Antibody variants against a bacterial RelE/ParE toxin

The starting design is an antibody Fv modelled against a bacterial RelE/ParE family toxin from a type II toxin-antitoxin system.

Target: MQVTIQLLSSAINDLLDARRFYEQQRNGLGAYFFDSIFADIDKLTLYAGCHPKYFGYYRMLAKKFPYAIYYKMNDTSVAVVWRILDMRRSPYKIKQLLP

Starting design: VH: EVQLVQSGAEVKKPGSSVKVSCKASGGSFSDYAISWVRQAPGQGLEWMGGIEPVLDAANYAQKFQGRVTITADESTSTAYMELSSLRSEDTAVYYCARDEYGGGEPDIWGQGTLVTVSS VL: NFMLTQPHSVSESPGKTVTISCTRSSGNIDLDAVYWYQQRPGSAPTTVIYRDDNRPSGVPDRFSGSIDSSSNSASLTISGLKTEDEADYYCQSLDQSLERAVFGGGTKLTVL

Predicted starting complex, target first:
Amino acid sequence: MQVTIQLLSSAINDLLDARRFYEQQRNGLGAYFFDSIFADIDKLTLYAGCHPKYFGYYRMLAKKFPYAIYYKMNDTSVAVVWRILDMRRSPYKIKQLLP
Amino acid sequence: EVQLVQSGAEVKKPGSSVKVSCKASGGSFSDYAISWVRQAPGQGLEWMGGIEPVLDAANYAQKFQGRVTITADESTSTAYMELSSLRSEDTAVYYCARDEYGGGEPDIWGQGTLVTVSS
Amino acid sequence: NFMLTQPHSVSESPGKTVTISCTRSSGNIDLDAVYWYQQRPGSAPTTVIYRDDNRPSGVPDRFSGSIDSSSNSASLTISGLKTEDEADYYCQSLDQSLERAVFGGGTKLTVL
């Protein structure tokens, strides 16, 4: 049985902020960031629940960008993505963003 | 830019312990993870373990579980690797490296520390 | 746990192209980023490819990385071989579930 993925508004806002950041660096980089992170998120349909926990959240590392996807399992069937954050931020700041 | 500077070469007797230091300069230490990798003469690179200093979260390769301790001192930007119950097979060059957990920068390696275990 | 398998050695003439493979024993190669390191005799390793196919500043564009999902492998390709490319090359990936780094066994490149 495959896992259903839900993104909270906080995670969607994280993606929009990061897309804008990368698009300002180079035309088209924001779109590439989006496509890459959604490909990583799609991995949760098969691998949700297999990642280590930090601050009470599962943490999946993005492949192409220095970002982490923080999620919780509603049960064994739904992964709820809470934040998508830049790993180059201090871990203390990341902890503050995860209630 | 950021450099990792390791402590000097050591000669040890079997059964003793060694503690190698790795000091980061020219950048923040707390925002990265540090890995320890060794290389026996004529052999390949072997990951021993690593630490995320702010999380105080160390992970070790199964082979070294119970013999290796990795720590960090954020105030001095220094990581340490201690290997106990040394054997002749532990003779190697020990490297520290900045571990990229999804970071955007390539790994940075220390110069290496030769540890020789001889009776 | 998984292993990364590399050929023990490869050789090729200056100006030619060589490809060094790195095959993952279990799990999908696409799940985790692959890194490549060059180590010249007597020196610490240096990164030549990060996150599958990116080159650090200062690494010549004749170095390239790629992923082949069908063979569950990564490859380092060096075109226009120069004698200075003679070194040991290691691939590395991460086991995200255990947060443990996995290195390949290394490949000795000889430029004849």
């Amino acid at each position: 049985m495959q896992v259903t993925i839900q993104l909270l508004s906080s995670a969607i806002n994280d993606l929009l902020d990061a897309r804008r950041f990368y698009e300002q660096q180079r035309n088209g980089l924001g779109a590439y960031f989006f496509d890459s992170i959604f490909a990583d998120i799609d991995k949760l349909t098969l691998y949700a629940g297999c990642h280590p926990k930090y601050f009470g959240y599962y943490r999946m590392l993005a492949k192409k960008f220095p970002y982490a996807i923080y999620y919780k399992m509603n049960d064994t069937s739904v992964a709820v993505v809470w934040r998508i954050l830049d790993m180059r931020r201090s871990p203390y700041k990341i902890k503050q963003l995860l209630p | 830019e950021v450099q990792l500077v390791q402590s000097g070469a050591e000669v040890k007797k079997p059964g003793s312990s060694v503690k190698v230091s790795c000091k980061a300069s020219g950048g923040s230490f707390s925002d990265y993870a540090i890995s320890w990798v060794r290389q026996a003469p004529g052999q390949g690179l072997e990951w021993m373990g690593g630490i995320e200093p702010v999380l105080d979260a160390a992970n070790y390769a199964q082979k070294f579980q119970g013999r290796v301790t990795i720590t960090a001192d954020e105030s001095t930007s220094t990581a340490y690797m201690e290997l106990s119950s040394l054997r002749s097979e532990d003779t190697a060059v020990y490297y520290c490296a900045r571990d990229e957990y999804g970071g955007g920068e390539p790994d940075i390696w220390g110069q290496g520390t030769l540890v020789t275990v001889s009776s | 746990n998984f292993m990364l398998t590399q050929p023990h050695s490869v050789s090729e003439s200056p100006g030619k192209t060589v490809t060094i493979s790195c095959t993952r024993s279990s799990g999908n190669i696409d799940l985790d980023a692959v890194y490549w390191y060059q180590q010249r005799p007597g020196s610490a390793p240096t990164t030549v490819i990060y996150r599958d196919d990116n080159r650090p500043s200062g690494v010549p564009d004749r170095f390239s990385g790629s992923i082949d999902s069908s063979s569950n492998s990564a490859s380092l390709t060096i075109s226009g071989l120069k004698t200075e490319d003679e070194a040991d090359y290691y691939c590395q990936s991460l086991d995200q579930s255990l947060e443990r780094a996995v290195f390949g066994g290394g490949t000795k490149l000889t430029v004849l």

All structures and binding outcomes here are computed, not measured. Numbering runs sequentially along each chain; H: and L: mark the binder's heavy and light chains, and unprefixed residues are the target's.

The binder sits mostly on target loops. H:Glu52 and L:Glu99 form salt bridges with Arg59, L:Asp52 with Lys63, and L:Asp53 with Lys64. L:Arg51 and L:Gln96 hydrogen-bond to the target's backbone, while H:Leu55 lies against Tyr54 and Phe55. Each round mutates the incumbent, the best design so far.

1. Q: H:Asp31 grazes Arg88, Ser90 and Pro91, L:Arg51 hydrogen-bonds along Ala62 to Lys64, and L:Gln96 bonds to Leu61's backbone. True or false: with H:Asp31Thr, L:Arg51Tyr and L:Gln96Tyr, predicted binding no longer matches the incumbent's.

A: True, it is far weaker. No reliable pose emerges. The tyrosines may fail to replace the backbone bonds, though no single mutation can be blamed.

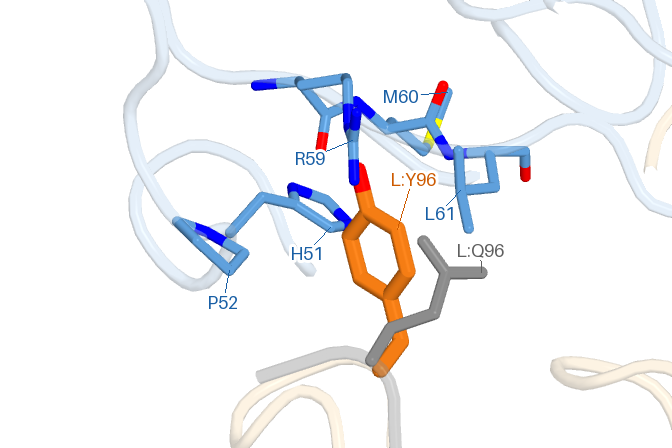
L:Gln96Tyr near Leu61, laid onto the earlier pose, with the old side chain gray, the new one orange and target residues blue. Dashes in these pictures mark polar contacts in a single prediction; a bond that most other predictions lack is treated as absent in the text.

2. Q: H:Tyr101 rests on Met87, and L:Arg51 lies against Lys64. Can the H:Tyr101Arg, L:Arg51Glu variant out-bind the incumbent?

A: No, it is predicted to fall far short. Its placement is uncertain. Glutamate cannot donate arginine's hydrogen bonds, and a charge may suit nonpolar Met87 poorly.

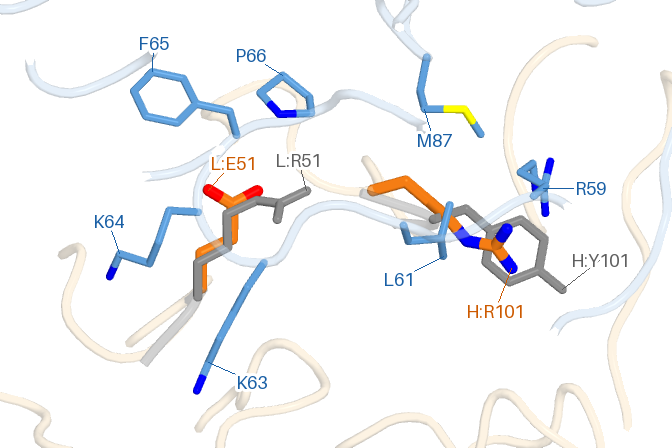
H:Tyr101Arg and L:Arg51Glu near Met87, Lys63 and Lys64, laid onto the earlier pose.

3. Q: L:Asp53 pairs with Lys64. Is L:Asp53Tyr an upgrade or a downgrade for binding?

A: A large predicted downgrade. There is no dependable pose, probably because neutral tyrosine cannot keep the salt bridge.

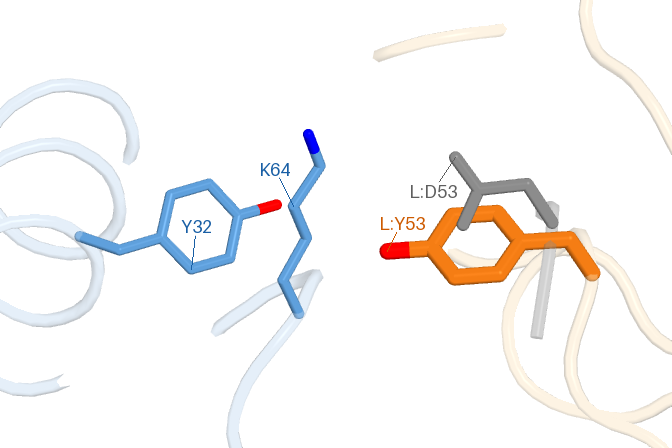
L:Asp53Tyr with Tyr32 and Lys64.

4. Q: H:Gly102 brushes Leu61, and L:Leu31 rests against Lys43 and Tyr47. Should I worry that H:Gly102Ala with L:Leu31Val might wreck binding?

A: No, predicted binding is about the same, and the incumbent stays. Valine keeps Tyr47 and makes a backbone hydrogen bond with Lys43, alanine grazes Met87, and H:Tyr101 gains Leu61. These conservative changes seem tolerated.

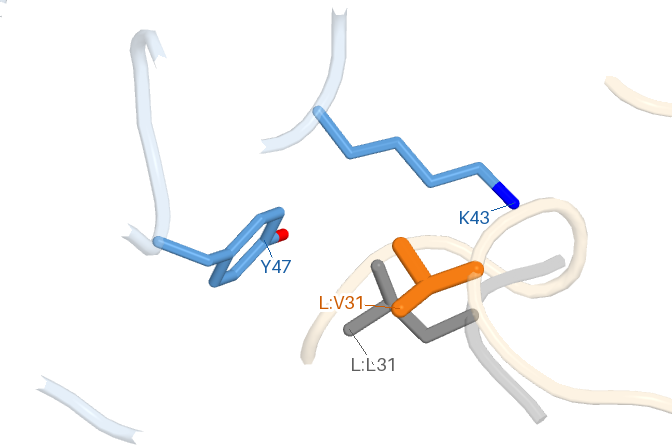
L:Leu31Val with Lys43 and Tyr47.

5. Q: L:Asp30 has a backbone hydrogen bond with Lys63, L:Asp53 pairs with Lys64, and L:Ser97 skims Cys50 and Pro52. True or false: L:Asp30Trp, L:Asp53Trp and L:Ser97Tyr together weaken binding.

A: True, the variant is predicted to bind less well. It finds no convincing pose. Added bulk and lost negative charge near the lysines are both plausible causes.

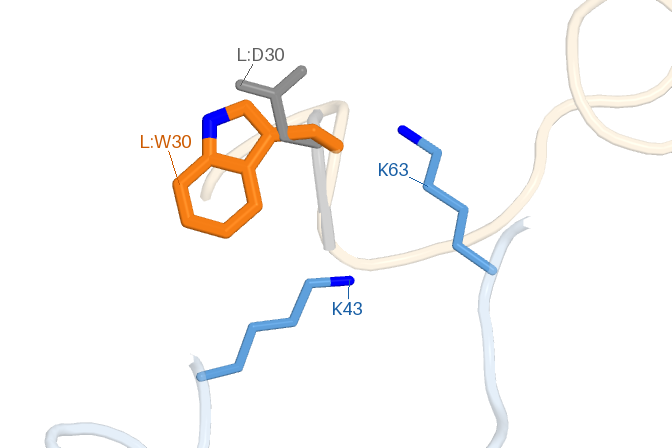
L:Asp30Trp near Lys43 and Lys63, laid onto the earlier pose.

6. Q: L:Leu94 only just reaches Leu61. Can L:Leu94Lys out-bind the incumbent?

A: No, it falls short in the prediction. The pose is unresolved, but a charge beside nonpolar Leu61 is probably costly.

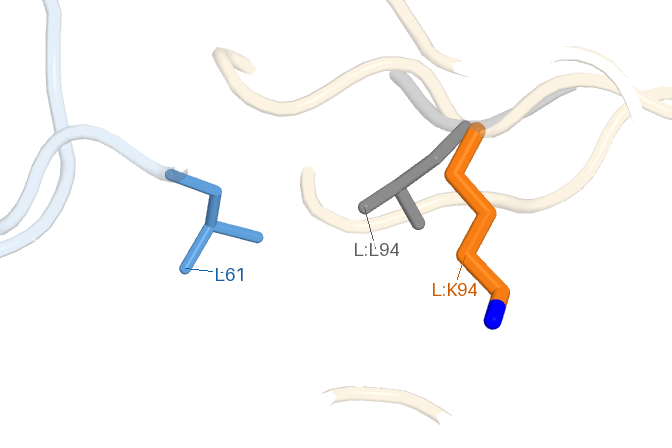
L:Leu94Lys with Leu61.

7. Q: H:Gly102 brushes Leu61, while L:Gln96 presses against it and bonds to its backbone. Is H:Gly102Met with L:Gln96Val an upgrade or a downgrade?

A: A predicted downgrade, without a trustworthy pose. Valine's side chain cannot make glutamine's hydrogen bond, though methionine may also contribute.

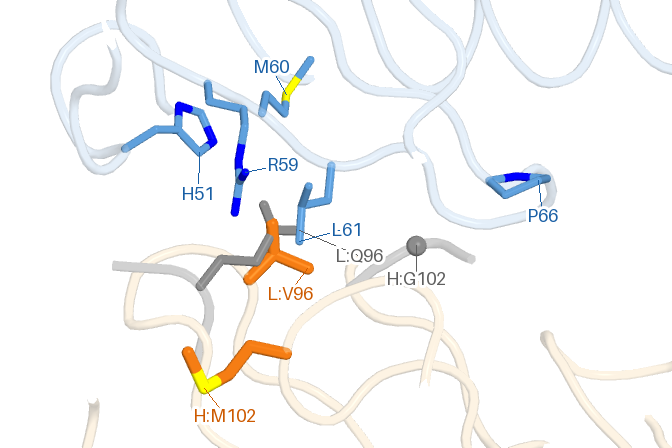
L:Gln96Val and H:Gly102Met around His51, Leu61 and Pro66.

8. Q: L:Ser97 makes only glancing contact with Cys50 and Pro52. I'm worried L:Ser97Met might wreck binding. Should I be?

A: No, predicted binding improves greatly, and this becomes the incumbent. Methionine settles against Tyr47 and Cys50, apparently covering a nonpolar patch that serine leaves open. L:Gln96 gains His51. Backbone hydrogen bonds also shift: L:Asp30 moves from Lys63 to Lys43, L:Asp32 picks up Lys63, and L:Arg51 loses its bond with Lys64.

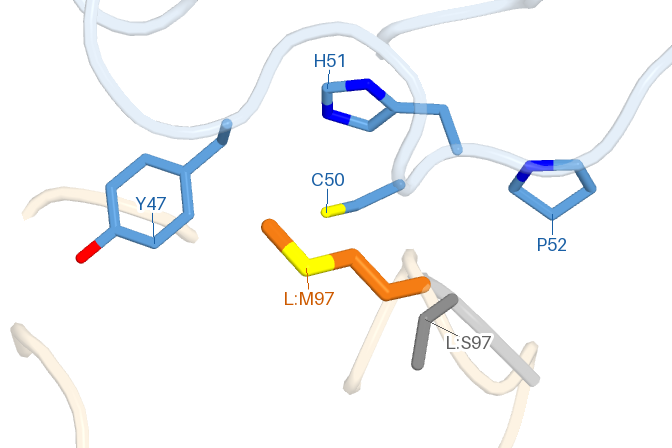
L:Ser97Met with Tyr47, Cys50, His51 and Pro52.

9. Q: H:Pro106 has no lasting target contact, L:Asp32 bonds with Lys63, and L:Met97 covers Tyr47 and Cys50. True or false: H:Pro106Ala, L:Asp32Tyr and L:Met97Ser leave the binder weaker than the incumbent.

A: True, predicted binding is far weaker. The pose changes, with tyrosine grazing Arg88 and Ser90, and serine grazing Phe21. Given round 8, losing methionine probably explains part of the drop.

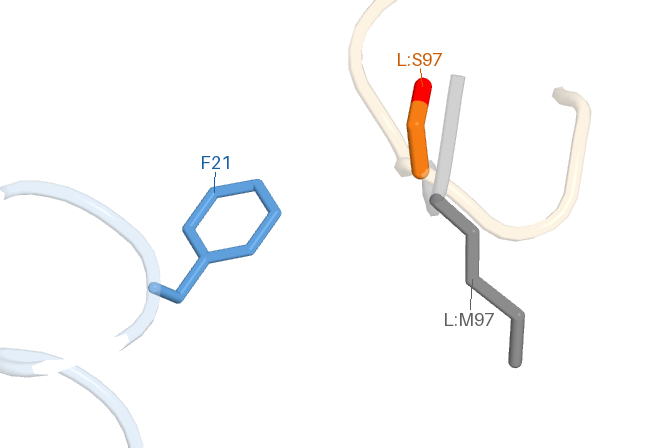
L:Met97Ser near Phe21, with the old binder laid onto the new pose.

10. Q: H:Tyr101 now rests on Met87 and Pro91, and H:Gly102 skims Arg59, Leu61 and Met87. Can H:Tyr101Phe with H:Gly102Leu out-bind the incumbent?

A: Yes, it is predicted to, and both mutations carry forward. Phenylalanine lies against Leu61 and Met87, while leucine makes no stable contact. Dropping the hydroxyl may suit this nonpolar surface, but neither mutation is tested alone.

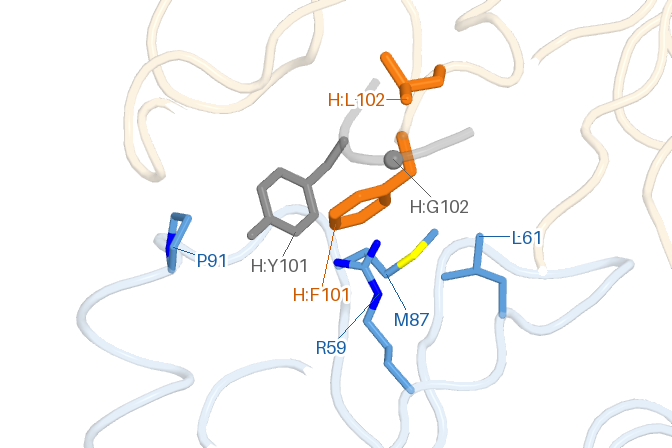
H:Tyr101Phe and H:Gly102Leu with Arg59, Leu61, Met87 and Pro91.

11. Q: H:Val54 sits on Pro91 and Tyr92, L:Leu94 brushes Leu61, and L:Met97 covers Tyr47 and Cys50. Is combining H:Val54Ala, L:Leu94Phe and L:Met97Ile an upgrade or a downgrade?

A: A predicted upgrade, and the new incumbent. Alanine keeps both partners, phenylalanine meets Leu61 more fully, and isoleucine retains Cys50. Better cover of Leu61 may help, although the credit cannot be divided.

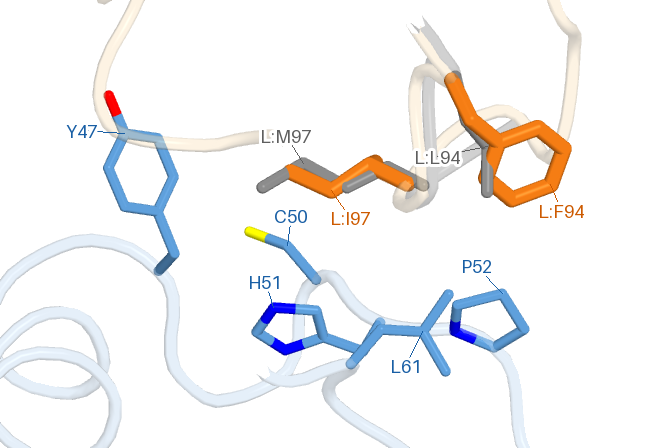
L:Met97Ile and L:Leu94Phe near Tyr47, Cys50 and Leu61.

12. Q: H:Asn59 grazes Tyr54, H:Phe101 now only brushes Leu61, and L:Gln96 contacts His51 and bonds to Leu61's backbone. Should I worry about H:Asn59Asp, H:Phe101Val and L:Gln96Tyr together?

A: Yes, binding is predicted to worsen sharply. Neither new heavy-chain residue holds a contact. Tyrosine and H:Leu102 lie against Leu61, but glutamine's hydrogen bond disappears, as do the backbone bonds of L:Asp30 and L:Asp32. Packing apparently fails to compensate.

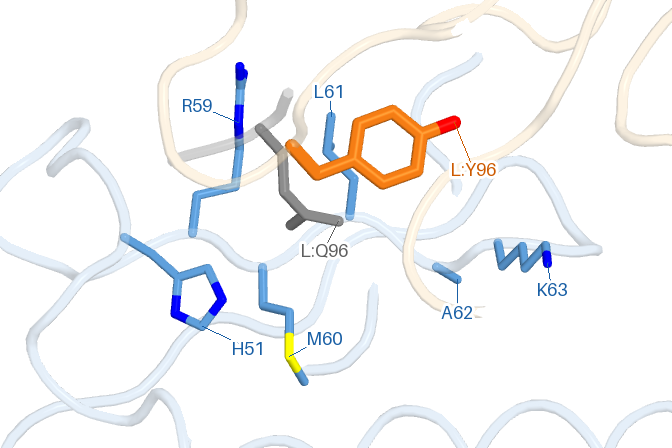
L:Gln96Tyr near His51 and Leu61.

13. Q: H:Glu100 lightly contacts Pro66. True or false: with H:Glu100Tyr, the binder no longer binds as well as the incumbent.

A: True, its computed binding is weaker. Tyrosine leans on Arg88 while H:Asp31 loses Ser90, a trade that does not clearly explain the result.

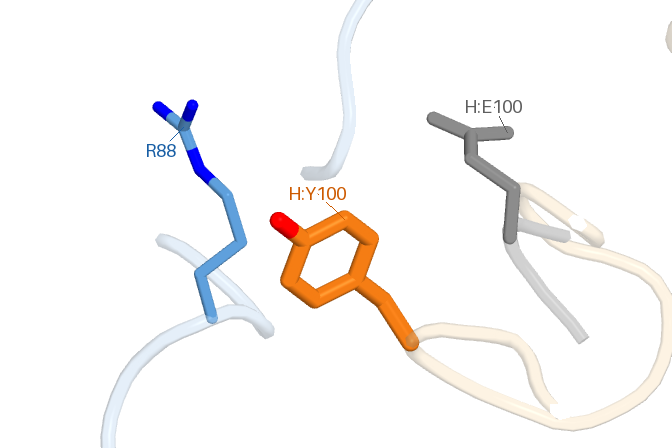
H:Glu100Tyr near Arg88, with the old binder laid onto the new pose.

14. Q: H:Gly104 skims Pro66 and Arg88, L:Phe94 covers Leu61, and L:Ile97 covers Cys50. Can the H:Gly104Val, L:Phe94Leu, L:Ile97Ser variant out-bind the incumbent?

A: No, modelled binding falls far short. Valine finds no steady partner, leucine and serine make only faint contacts, and backbone bonds with Lys63 rearrange. Thinner packing at Leu61 and Cys50 is a likely contributor.

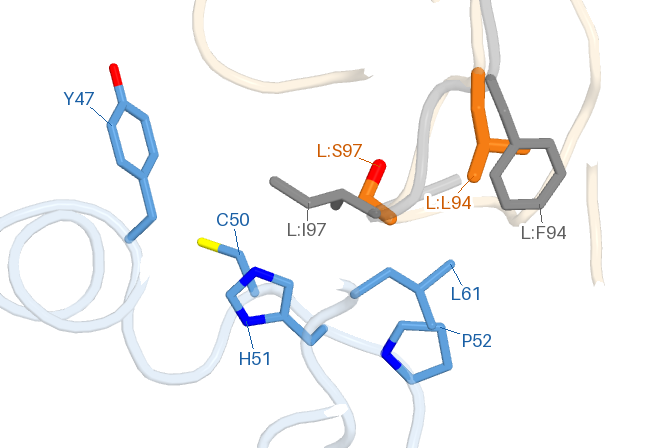
L:Ile97Ser and L:Phe94Leu near Cys50, Pro52 and Leu61.

15. Q: L:Glu99 lies against Pro52, hydrogen-bonds to Tyr54 and forms a salt bridge with Arg59. Is L:Glu99Val an upgrade or a downgrade?

A: A predicted downgrade. Valine keeps only Pro52. The lost polar bonds seem to outweigh new packing by H:Glu100 and H:Phe101.

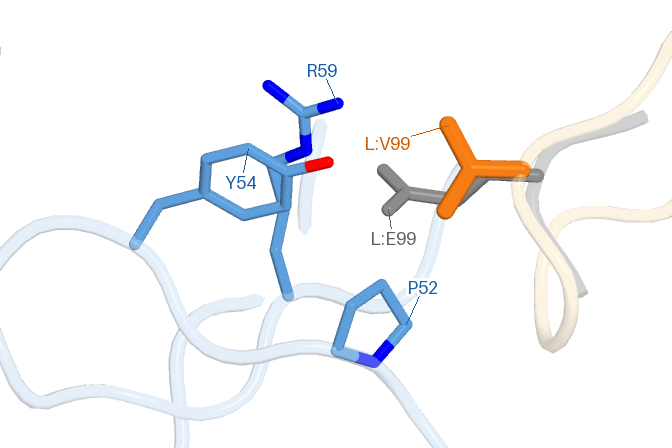
L:Glu99Val with Pro52, Tyr54 and Arg59.

16. Q: H:Ala54 sits on Pro91 and Tyr92, H:Phe101 brushes Leu61, and L:Ile97 covers Cys50. Should I fear for binding with H:Ala54Ile, H:Phe101Tyr and L:Ile97Ser?

A: Yes, it is expected to worsen greatly. Isoleucine and serine keep their positions' partners and tyrosine meets Met87, while L:Arg51 loses Phe65 and L:Asp30 replaces L:Asp32 at Lys63. These contacts hardly explain so large a drop, though round 8 makes serine a suspect.

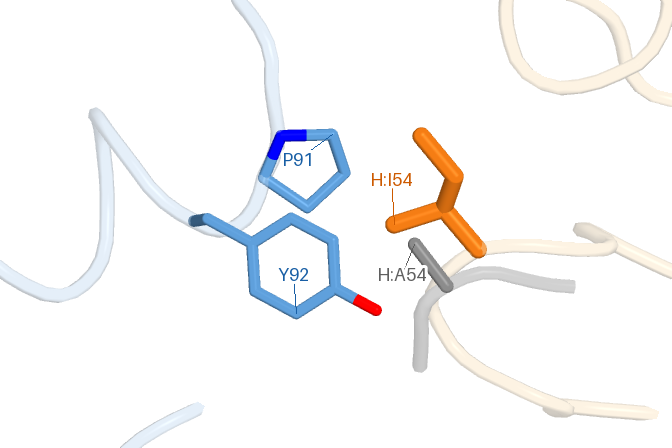
H:Ala54Ile with Pro91 and Tyr92.

The best design overall comes from round 11. Relative to the start, it carries H:Val54Ala, H:Tyr101Phe, H:Gly102Leu, L:Leu94Phe and L:Ser97Ile, and it is predicted to bind far better, with a confidently modelled interface.

Final design: VH: EVQLVQSGAEVKKPGSSVKVSCKASGGSFSDYAISWVRQAPGQGLEWMGGIEPALDAANYAQKFQGRVTITADESTSTAYMELSSLRSEDTAVYYCARDEFLGGEPDIWGQGTLVTVSS VL: NFMLTQPHSVSESPGKTVTISCTRSSGNIDLDAVYWYQQRPGSAPTTVIYRDDNRPSGVPDRFSGSIDSSSNSASLTISGLKTEDEADYYCQSFDQILERAVFGGGTKLTVL

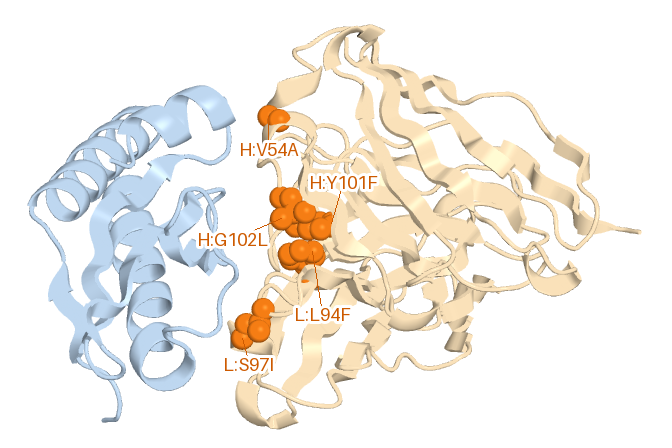
The final complex, with the target pale blue, the binder pale orange and side chains that differ from the start as orange spheres.

Against this target, the predictions favor acidic side chains facing its basic ones: H:Glu52 and L:Glu99 at Arg59, L:Asp52 at Lys63, and L:Asp53 at Lys64. Single mutations support L:Asp53 and L:Glu99 directly. The predictions also favor keeping L:Arg51 and L:Gln96 as hydrogen-bond donors to the target's backbone, though these are changed only alongside other residues.

Around these polar anchors, the predictions favor nonpolar packing, most clearly methionine or isoleucine at L:97 against Cys50. Combined mutations also support phenylalanine at L:94 and H:101 near Leu61, with alanine sufficient at H:54. They argue against serine at L:97, lysine at L:94, tyrosine at H:100, and trading the polar anchors for aromatic or aliphatic side chains.